# Nanobody replacements at the helical face of an IclR-type domain

A glutamate stands among leucine, isoleucine and methionine side chains on a helix of the target, an HTH iclR-type domain-containing protein from Mesorhizobium. The binder is a nanobody that meets this mixed surface mainly through CDR2 and CDR3. All structures here are computed, and so is every verdict on whether a replacement strengthens, weakens or maintains binding.

Target sequence: MPGNGRTVGMLNSPKERAKRCILIEMMLGIQEAIAKLEFDGEVSLVLMAVRLGHYQGKPLDITSLAGATSLPRTTVLRHIRLLEANDRIAIKRGSRRTVVTLNGKAETKFTKPFYQRVERIVREASRDLSILDTKTID

Starting nanobody: QVQLQESGGGLVQAGGSLRLSCAASGSTEFINTMGWYRQAPGKQREFVAISFYGLIDYAGSVKGRFTISRDNAKNTVYLQMNSLEPEDTAVYYCNVRRLMEHYWGQGTQVTVSA

Predicted starting complex, target first:
Amino acid sequence: MPGNGRTVGMLNSPKERAKRCILIEMMLGIQEAIAKLEFDGEVSLVLMAVRLGHYQGKPLDITSLAGATSLPRTTVLRHIRLLEANDRIAIKRGSRRTVVTLNGKAETKFTKPFYQRVERIVREASRDLSILDTKTID
Amino acid sequence: QVQLQESGGGLVQAGGSLRLSCAASGSTEFINTMGWYRQAPGKQREFVAISFYGLIDYAGSVKGRFTISRDNAKNTVYLQMNSLEPEDTAVYYCNVRRLMEHYWGQGTQVTVSA
């Protein structure tokens, strides 16, 4: 087919582009916050999955952690060993299976500031999206 | 990560004009939201003007007299202040937002004499 009357960069409305910018700014801002944590991004992701399971009262096993993080099981095992060696998590033997929980040293000087920063980022983005719902953007 | 350099404040007679400038440096990629706030002695800091995602908004007390503008290539935001009144006397602060985090300037004094 011959070229159409528009380019790839002109397929979205101004409002759709603004919405995508807001969401991408949020995601990149969160990524910067993660990058300032003690561990690299994959290790930090595994720790967050362990933390969520622990807080919800449903600690996960390795297979479930791999599913939750979309990481290979062998990768998750390696990260769990690193986190255990640093006293961030504990491997607990339950009645029928083995699960991973937070250790008593899981709360560090990075923990509270990180979640506070992420909360601010999300609230800023949410406010922007609400404004877009009521405004016209050129 | 972001440093702000404000300029353009000073003393002016009522009815006069001033133009404030604020240039951002450092990690300036993705700066989009830029604005101005002010704080008069004994008062809380208040919103003056903001520009973000093609939208511009002003505090009611300055609408029609103040104009925010920007030069995105220079990561610079301006505040043109016309028809100045003594109640506009304040320290004016530049604010920018990068990836949803706010950065503030040190402020520049604007004094409007009767």

Numbering is sequential along each chain and follows no antibody scheme. Each step alters the working design, the best so far, and is compared with it. Replaced residues always belong to the nanobody.

## Step 1: Tyr30, Asn97 and Phe98

This step puts tyrosine in place of Phe30, asparagine in place of Arg97 and phenylalanine in place of Arg98. Phe30 rests on target Leu28. Arg97 forms salt bridges with target Glu124 and Asp128, and Arg98 with target Glu32.

The result is a large predicted loss, with no reliable pose. Removing both positive charges from an acidic surface is a plausible cause, although the replacements cannot be judged separately.

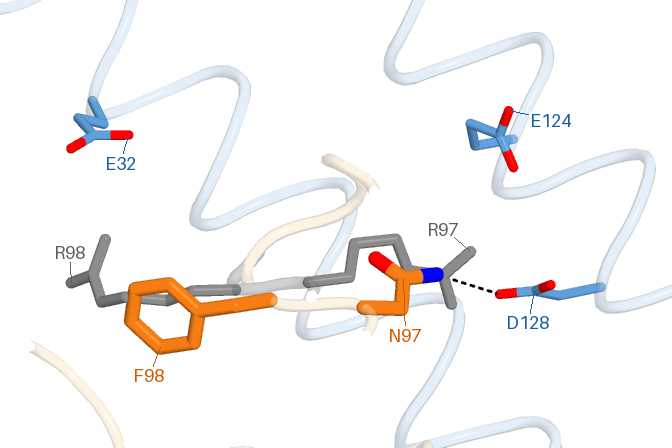
Asn97 and Phe98 with target Glu32, Glu124 and Asp128, with old side chains gray, new ones orange and target residues blue. Throughout, dashed lines are the polar contacts of just the one model drawn; the description keeps to bonds found in a majority of the models.

## Step 2: Ser52, Gly97 and His99

The variant has serine in place of Phe52, glycine in place of Arg97 and histidine in place of Leu99. Besides the Arg97 salt bridges, this involves Phe52's packing against target Asp128 and Ile131, and Leu99's against target Glu25, Leu28, Gly29 and Glu32.

Predicted binding is far weaker, and the complex cannot be modelled with confidence. Giving up hydrophobic surface and a charge together probably leaves too little to hold the loops.

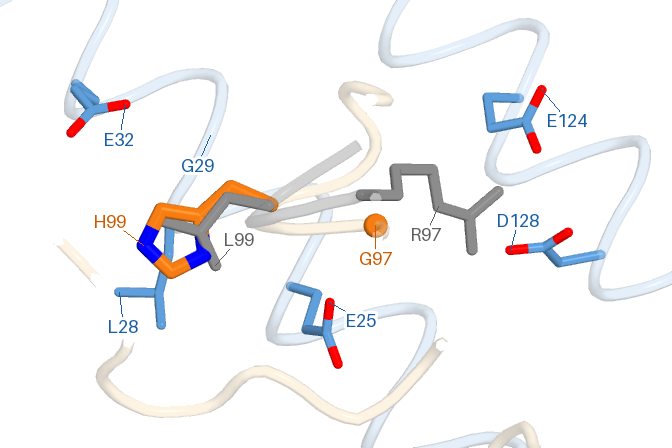
His99 and Gly97 with target Glu25, Leu28, Glu32, Glu124 and Asp128.

## Step 3: Lys97, His98 and His100

Next come lysine in place of Arg97, histidine in place of Arg98 and histidine in place of Met100. The arginines pair with target acids, while Met100 lies against target Ile22, Glu25, Ile121, Glu124 and Ala125.

This is a much poorer predicted binder, again without a trustworthy pose. Lysine keeps the charge but lacks arginine's broad hydrogen-bonding head. Histidine is mostly neutral and more polar than methionine, so any of the replacements could be responsible.

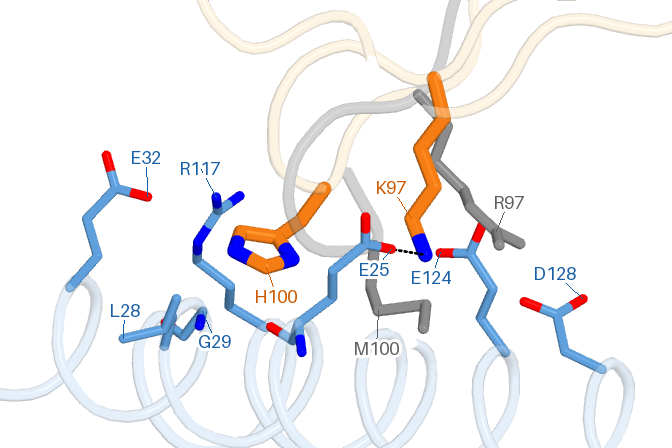
His100 and Lys97 with target Glu25, Arg117, Glu124 and Asp128.

## Step 4: Trp99

The only replacement is tryptophan in place of Leu99, which lies along the target helix from Glu25 to Glu32.

It is predicted to be helpful, and the variant becomes the working design. Trp99 covers target Glu25, Leu28 and Gly29, though no longer Glu32. In CDR2, Phe52, Tyr53 and Asp57 gain packing against target Ile22, Glu25 and Ile131, respectively. Glycine has no side chain, so a flat ring may lie well over Gly29 and help seat the whole binder.

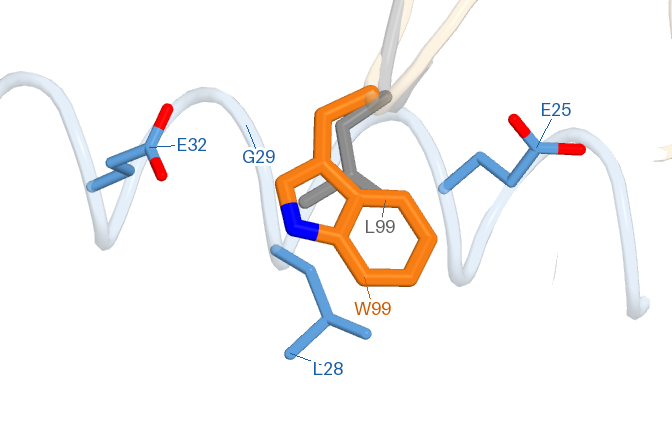
Tryptophan in place of Leu99, with target Glu25, Leu28, Gly29 and Glu32.

## Step 5: Val33, Leu99 and Val101

This step tries valine in place of Thr33, leucine in place of Trp99 and valine in place of Glu101. Thr33 grazes target Glu25, Trp99 covers the helix around it, and Glu101 currently pairs with target Arg120.

The variant is expected to be a much weaker binder. Leu99 touches the same residues as the tryptophan, but Val33 has no lasting contact and Val101 only brushes target Arg117. CDR2 also loses packing on target Ala18, Ile22 and Leu132. Undoing step 4 probably contributes, and the missing salt bridge may too.

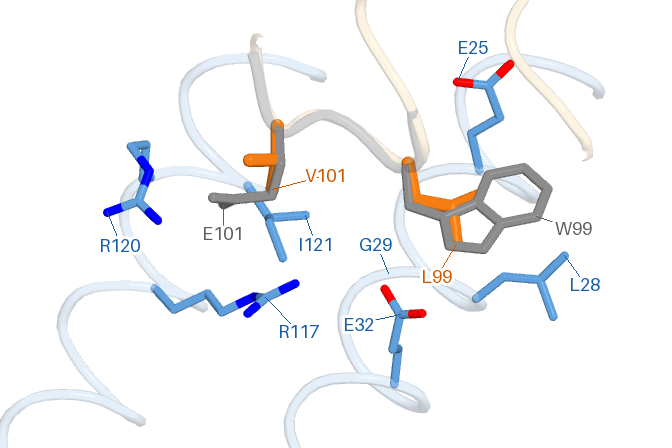
Leu99 and Val101 with target Glu25, Leu28, Arg117 and Arg120.

## Step 6: Asn55, Val57 and Gly101

The replacements are asparagine in place of Leu55, valine in place of Asp57 and glycine in place of Glu101. Leu55 touches target Leu132 and Ile137, Asp57 meets target Ile131 and pairs with Lys135, and Glu101 pairs with target Arg120.

The predicted loss is large, and no dependable pose emerges. Valine and glycine cannot form salt bridges, which may explain it, along with the loss of leucine's hydrophobic surface.

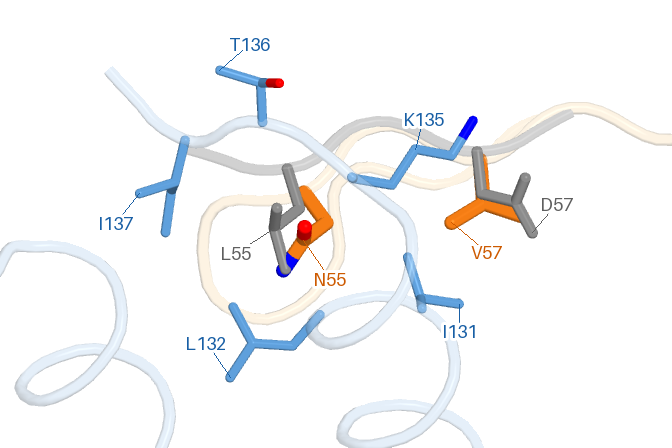
Asn55 and Val57 laid onto the earlier design's pose, with target Ile131, Leu132, Lys135 and Ile137.

## Step 7: Thr55, Phe99 and Tyr100

Here the nanobody takes threonine in place of Leu55, phenylalanine in place of Trp99 and tyrosine in place of Met100. Leu55 sits by target Leu132 and Ile137, Trp99 over target Glu25, Leu28 and Gly29, and Met100 between the helices bearing target Ile22 and Ile121.

Predicted binding is stronger, and all three replacements enter the working design. Thr55 leans on target Lys135. Phe99 packs against target Glu25 and Leu28, with a backbone hydrogen bond to Glu25. Tyr100 fits among target Glu25, Met26, Ile121, Glu124 and Ala125 and hydrogen-bonds to Asp128. Binder Arg97 also no longer sits near the like charge of target Arg127. A ring with a polar tip seems suited to this acid-rimmed hydrophobic groove, but the gain belongs to the combination.

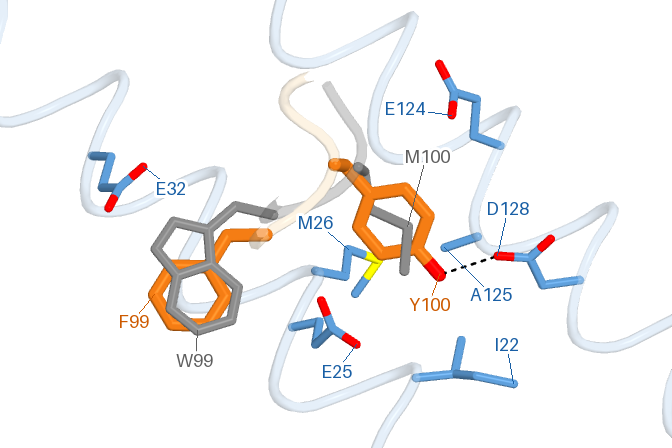
Tyr100 and Phe99 with target Glu25, Met26, Glu124, Ala125 and Asp128.

## Step 8: Leu33, Ser55 and Leu99

This variant carries leucine in place of Thr33, serine in place of Thr55 and leucine in place of Phe99. Thr33 skims target Glu25, Thr55 touches target Lys135, and Phe99 engages target Glu25 and Leu28.

The set is predicted to be harmful. Leu33 finds no stable partner, while Ser55 hydrogen-bonds to target Lys135. Leu99 reaches target Glu32 but lacks the backbone bond to Glu25, and both Phe52 and Tyr53 lose some packing. This fits the idea that a ring at position 99 helps seat CDR2.

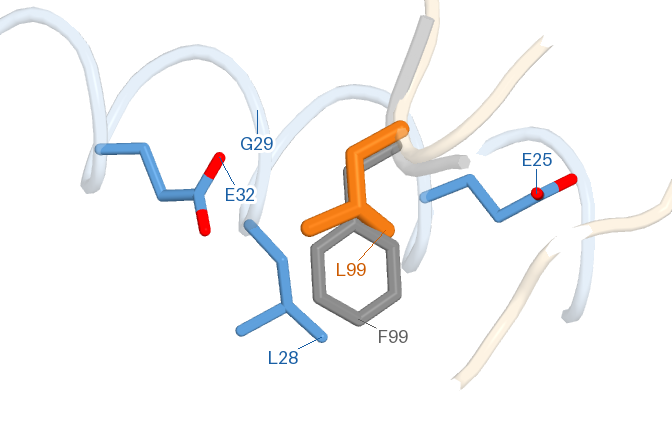
Leucine in place of Phe99, with target Glu25, Leu28, Gly29 and Glu32.

## Step 9: Asn52, Asp53 and Gly57

CDR2 receives asparagine in place of Phe52, aspartate in place of Tyr53 and glycine in place of Asp57. Phe52 touches target Ile22, Asp128 and Ile131. Tyr53 lies on target Ala18, Cys21, Ile22 and Glu25, hydrogen-bonding to the last. Asp57 meets target Ile131 and Lys135.

A far poorer predicted binder results. The pose moves, and none of the new residues holds a contact. Small side chains presumably cannot cover the hydrophobic patch, and target Glu25 may repel Asp53.

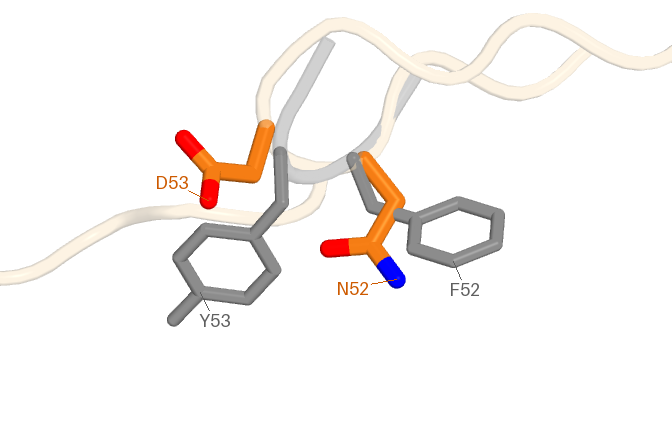
Asp53 and Asn52, with the old binder laid onto the new pose and no target residue close enough to draw.

## Step 10: Ala57, Ile97 and Asn100

This step places alanine in place of Asp57, isoleucine in place of Arg97 and asparagine in place of Tyr100. Asp57 pairs with target Lys135, Arg97 pairs with target Glu124 and Asp128, and Tyr100 fills the groove.

Binding is predicted to be much weaker, and the pose is too uncertain to read. Losing salt bridges in both loops, along with the ring in the groove, is the likely reason.

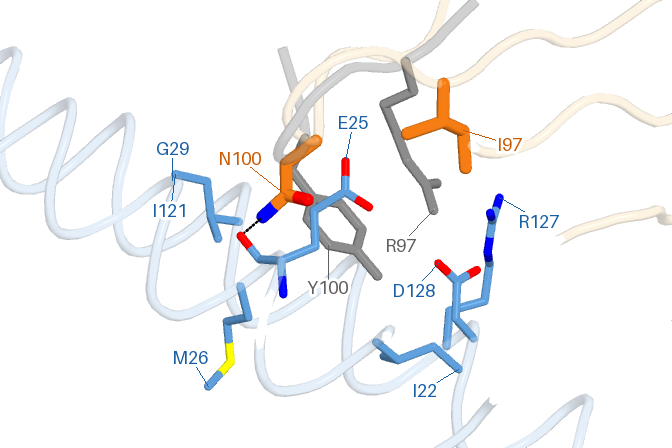
Asn100 and Ile97 with target Glu25, Met26, Ile121, Arg127 and Asp128.

## Step 11: Gln53, Ser55 and Asp101

The design now gets glutamine in place of Tyr53, serine in place of Thr55 and aspartate in place of Glu101. Tyr53 spans target Ala18 to Glu25, Thr55 touches target Lys135, and Glu101 pairs with target Arg117.

Together they are predicted to be very harmful. In a shifted pose, Gln53 and Ser55 only graze target Cys21 and Lys135, respectively. Asp101 keeps the salt bridge but approaches the like charge of target Glu32. Phe52 loses packing and Asp57 loses its salt bridge, suggesting that CDR2 loosens without the tyrosine ring.

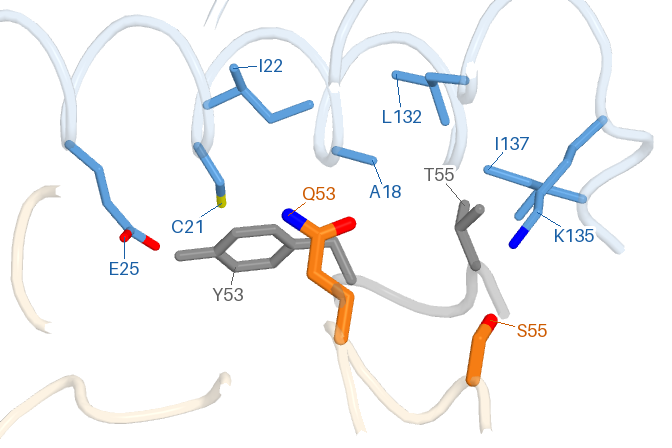
Gln53 and Ser55 with target Ala18, Cys21, Ile22, Glu25 and Lys135.

## Step 12: Glu57, Leu99 and Trp100

The variant has glutamate in place of Asp57, leucine in place of Phe99 and tryptophan in place of Tyr100. Asp57 pairs with target Lys135, Phe99 rests on target Glu25 and Leu28, and Tyr100 bonds to target Asp128 from the groove.

This is a large predicted loss. Glu57 keeps its packing but not the salt bridge, and Leu99 trades the helix for a backbone bond to target Arg117. Trp100 occupies the groove and forms other hydrogen bonds, but none to target Asp128. Arg98 also parts from target Glu32. The bulkier ring may displace CDR3, though it is not tested alone.

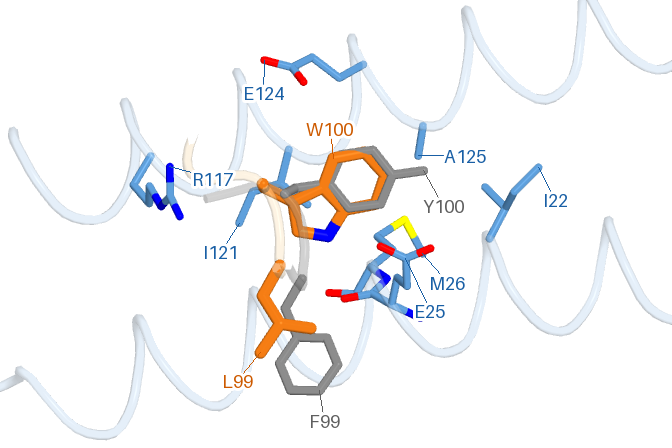
Trp100 and Leu99 with target Glu25, Met26, Arg117, Ile121 and Glu124.

## Step 13: Ile28, Asp56 and Gln101

This step introduces isoleucine in place of Thr28, aspartate in place of Ile56 and glutamine in place of Glu101. Thr28 has no regular target partner, Ile56 brushes target Lys135, and Glu101 pairs with target Arg117.

The outcome is a predicted gain, and the working design adopts all three. Ile28 still makes no lasting contact, and Gln101 only grazes target Arg117. New backbone hydrogen bonds run from Asp56 to target Lys135 and from Tyr100 to target Arg117. These may outweigh the lost salt bridge.

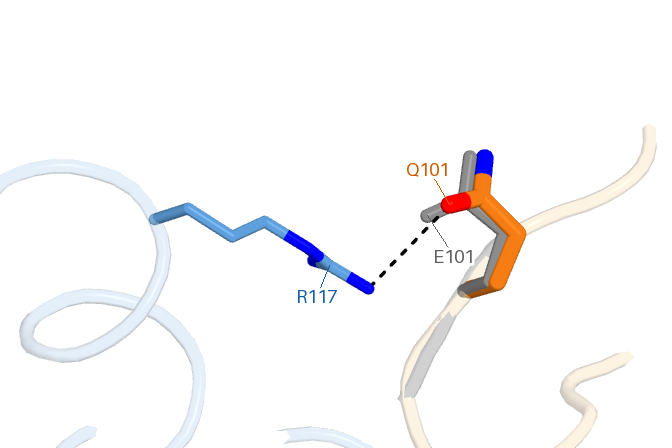
Glutamine in place of Glu101, with target Arg117.

## Step 14: Met53

The single replacement is methionine in place of Tyr53, which covers target Ala18, Cys21 and Ile22 and hydrogen-bonds to Glu25.

The variant is expected to be a far weaker binder. Met53 keeps no steady hold, and Phe52 comes away from target Ile22, Ile131 and Leu132. Extra CDR3 packing does not compensate. Hydrophobicity alone appears insufficient here: the tyrosine's rigid ring, its hydroxyl or both probably anchor CDR2.

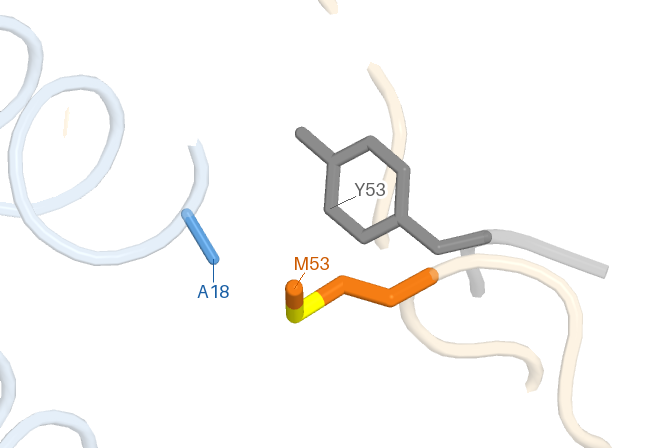
Methionine in place of Tyr53 near target Ala18, with the old binder laid onto the new pose.

## Step 15: Glu101

This step puts glutamate in place of Gln101, which lightly touches target Arg117.

The replacement is predicted to be harmless but brings no gain, so Gln101 stays. The salt bridge to target Arg117 returns while Tyr100's backbone bond to it disappears, and the two may offset each other. Gln101 is therefore unlikely to explain step 13 by itself.

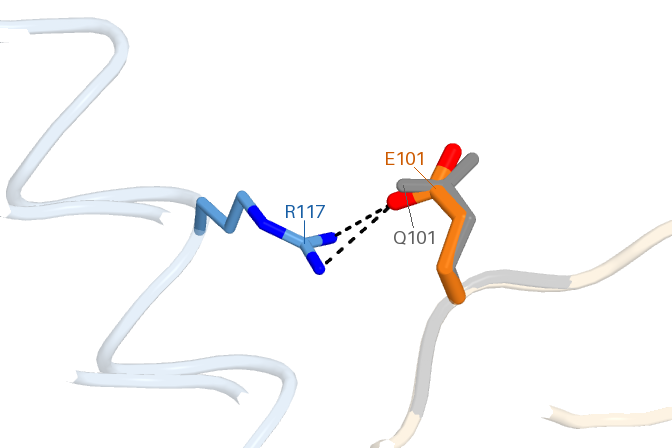
Glutamate in place of Gln101, with target Arg117.

## Step 16: Gln56

The nanobody takes glutamine in place of Asp56, whose backbone hydrogen-bonds to target Lys135.

Predicted binding is essentially unchanged, and Asp56 is kept. Gln56 makes the same bond, which suggests that the main chain matters more here than the negative charge.

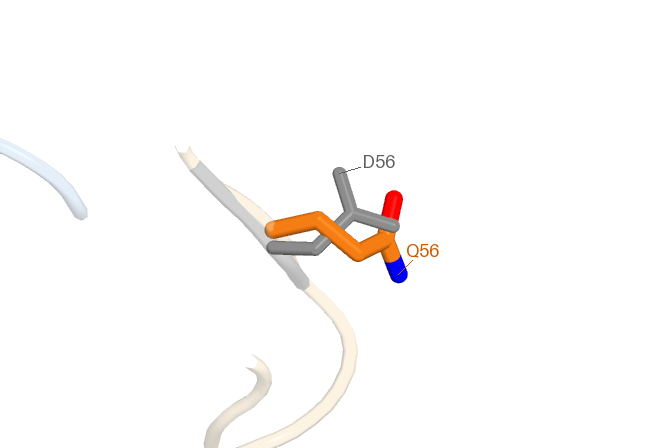
Glutamine in place of Asp56, with no target residue close enough to draw.

## The resulting design

The best design is the one from step 13: QVQLQESGGGLVQAGGSLRLSCAASGSIEFINTMGWYRQAPGKQREFVAISFYGTDDYAGSVKGRFTISRDNAKNTVYLQMNSLEPEDTAVYYCNVRRFYQHYWGQGTQVTVSA

It differs from the start by Ile28, Thr55, Asp56, Phe99, Tyr100 and Gln101. It is a far better predicted binder, with a confidently modelled interface.

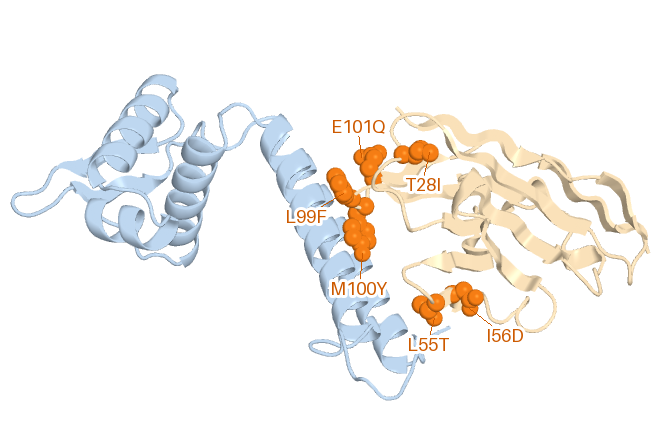
The whole final complex, with the target pale blue, the binder pale orange and side chains that differ from the start as orange spheres.

## What this target wants from a binder

The predictions favor aromatic rings around target Glu25. The clearest evidence is for binder Tyr53, which covers the neighboring helix surface and bonds to the glutamate, and for a ring at binder position 99, beside target Leu28. With less direct support, they favor Tyr100 in the groove, reaching target Asp128, and Phe52 against target Ile22, Ile131 and Leu132.

Complementary charges surround this core: binder Arg97 faces target Glu124 and Asp128, Arg98 faces Glu32, and Asp57 faces Lys135. Every variant that changes one is a much poorer predicted binder, although each also carries other replacements. Binder position 56 accepts aspartate or glutamine, and position 101 accepts glutamate or glutamine.

The predictions argue against trading the rings for small or flexible side chains and against removing these charges. Even the similar substitutes Lys97, Glu57 and Trp100 appear only in variants with large predicted losses.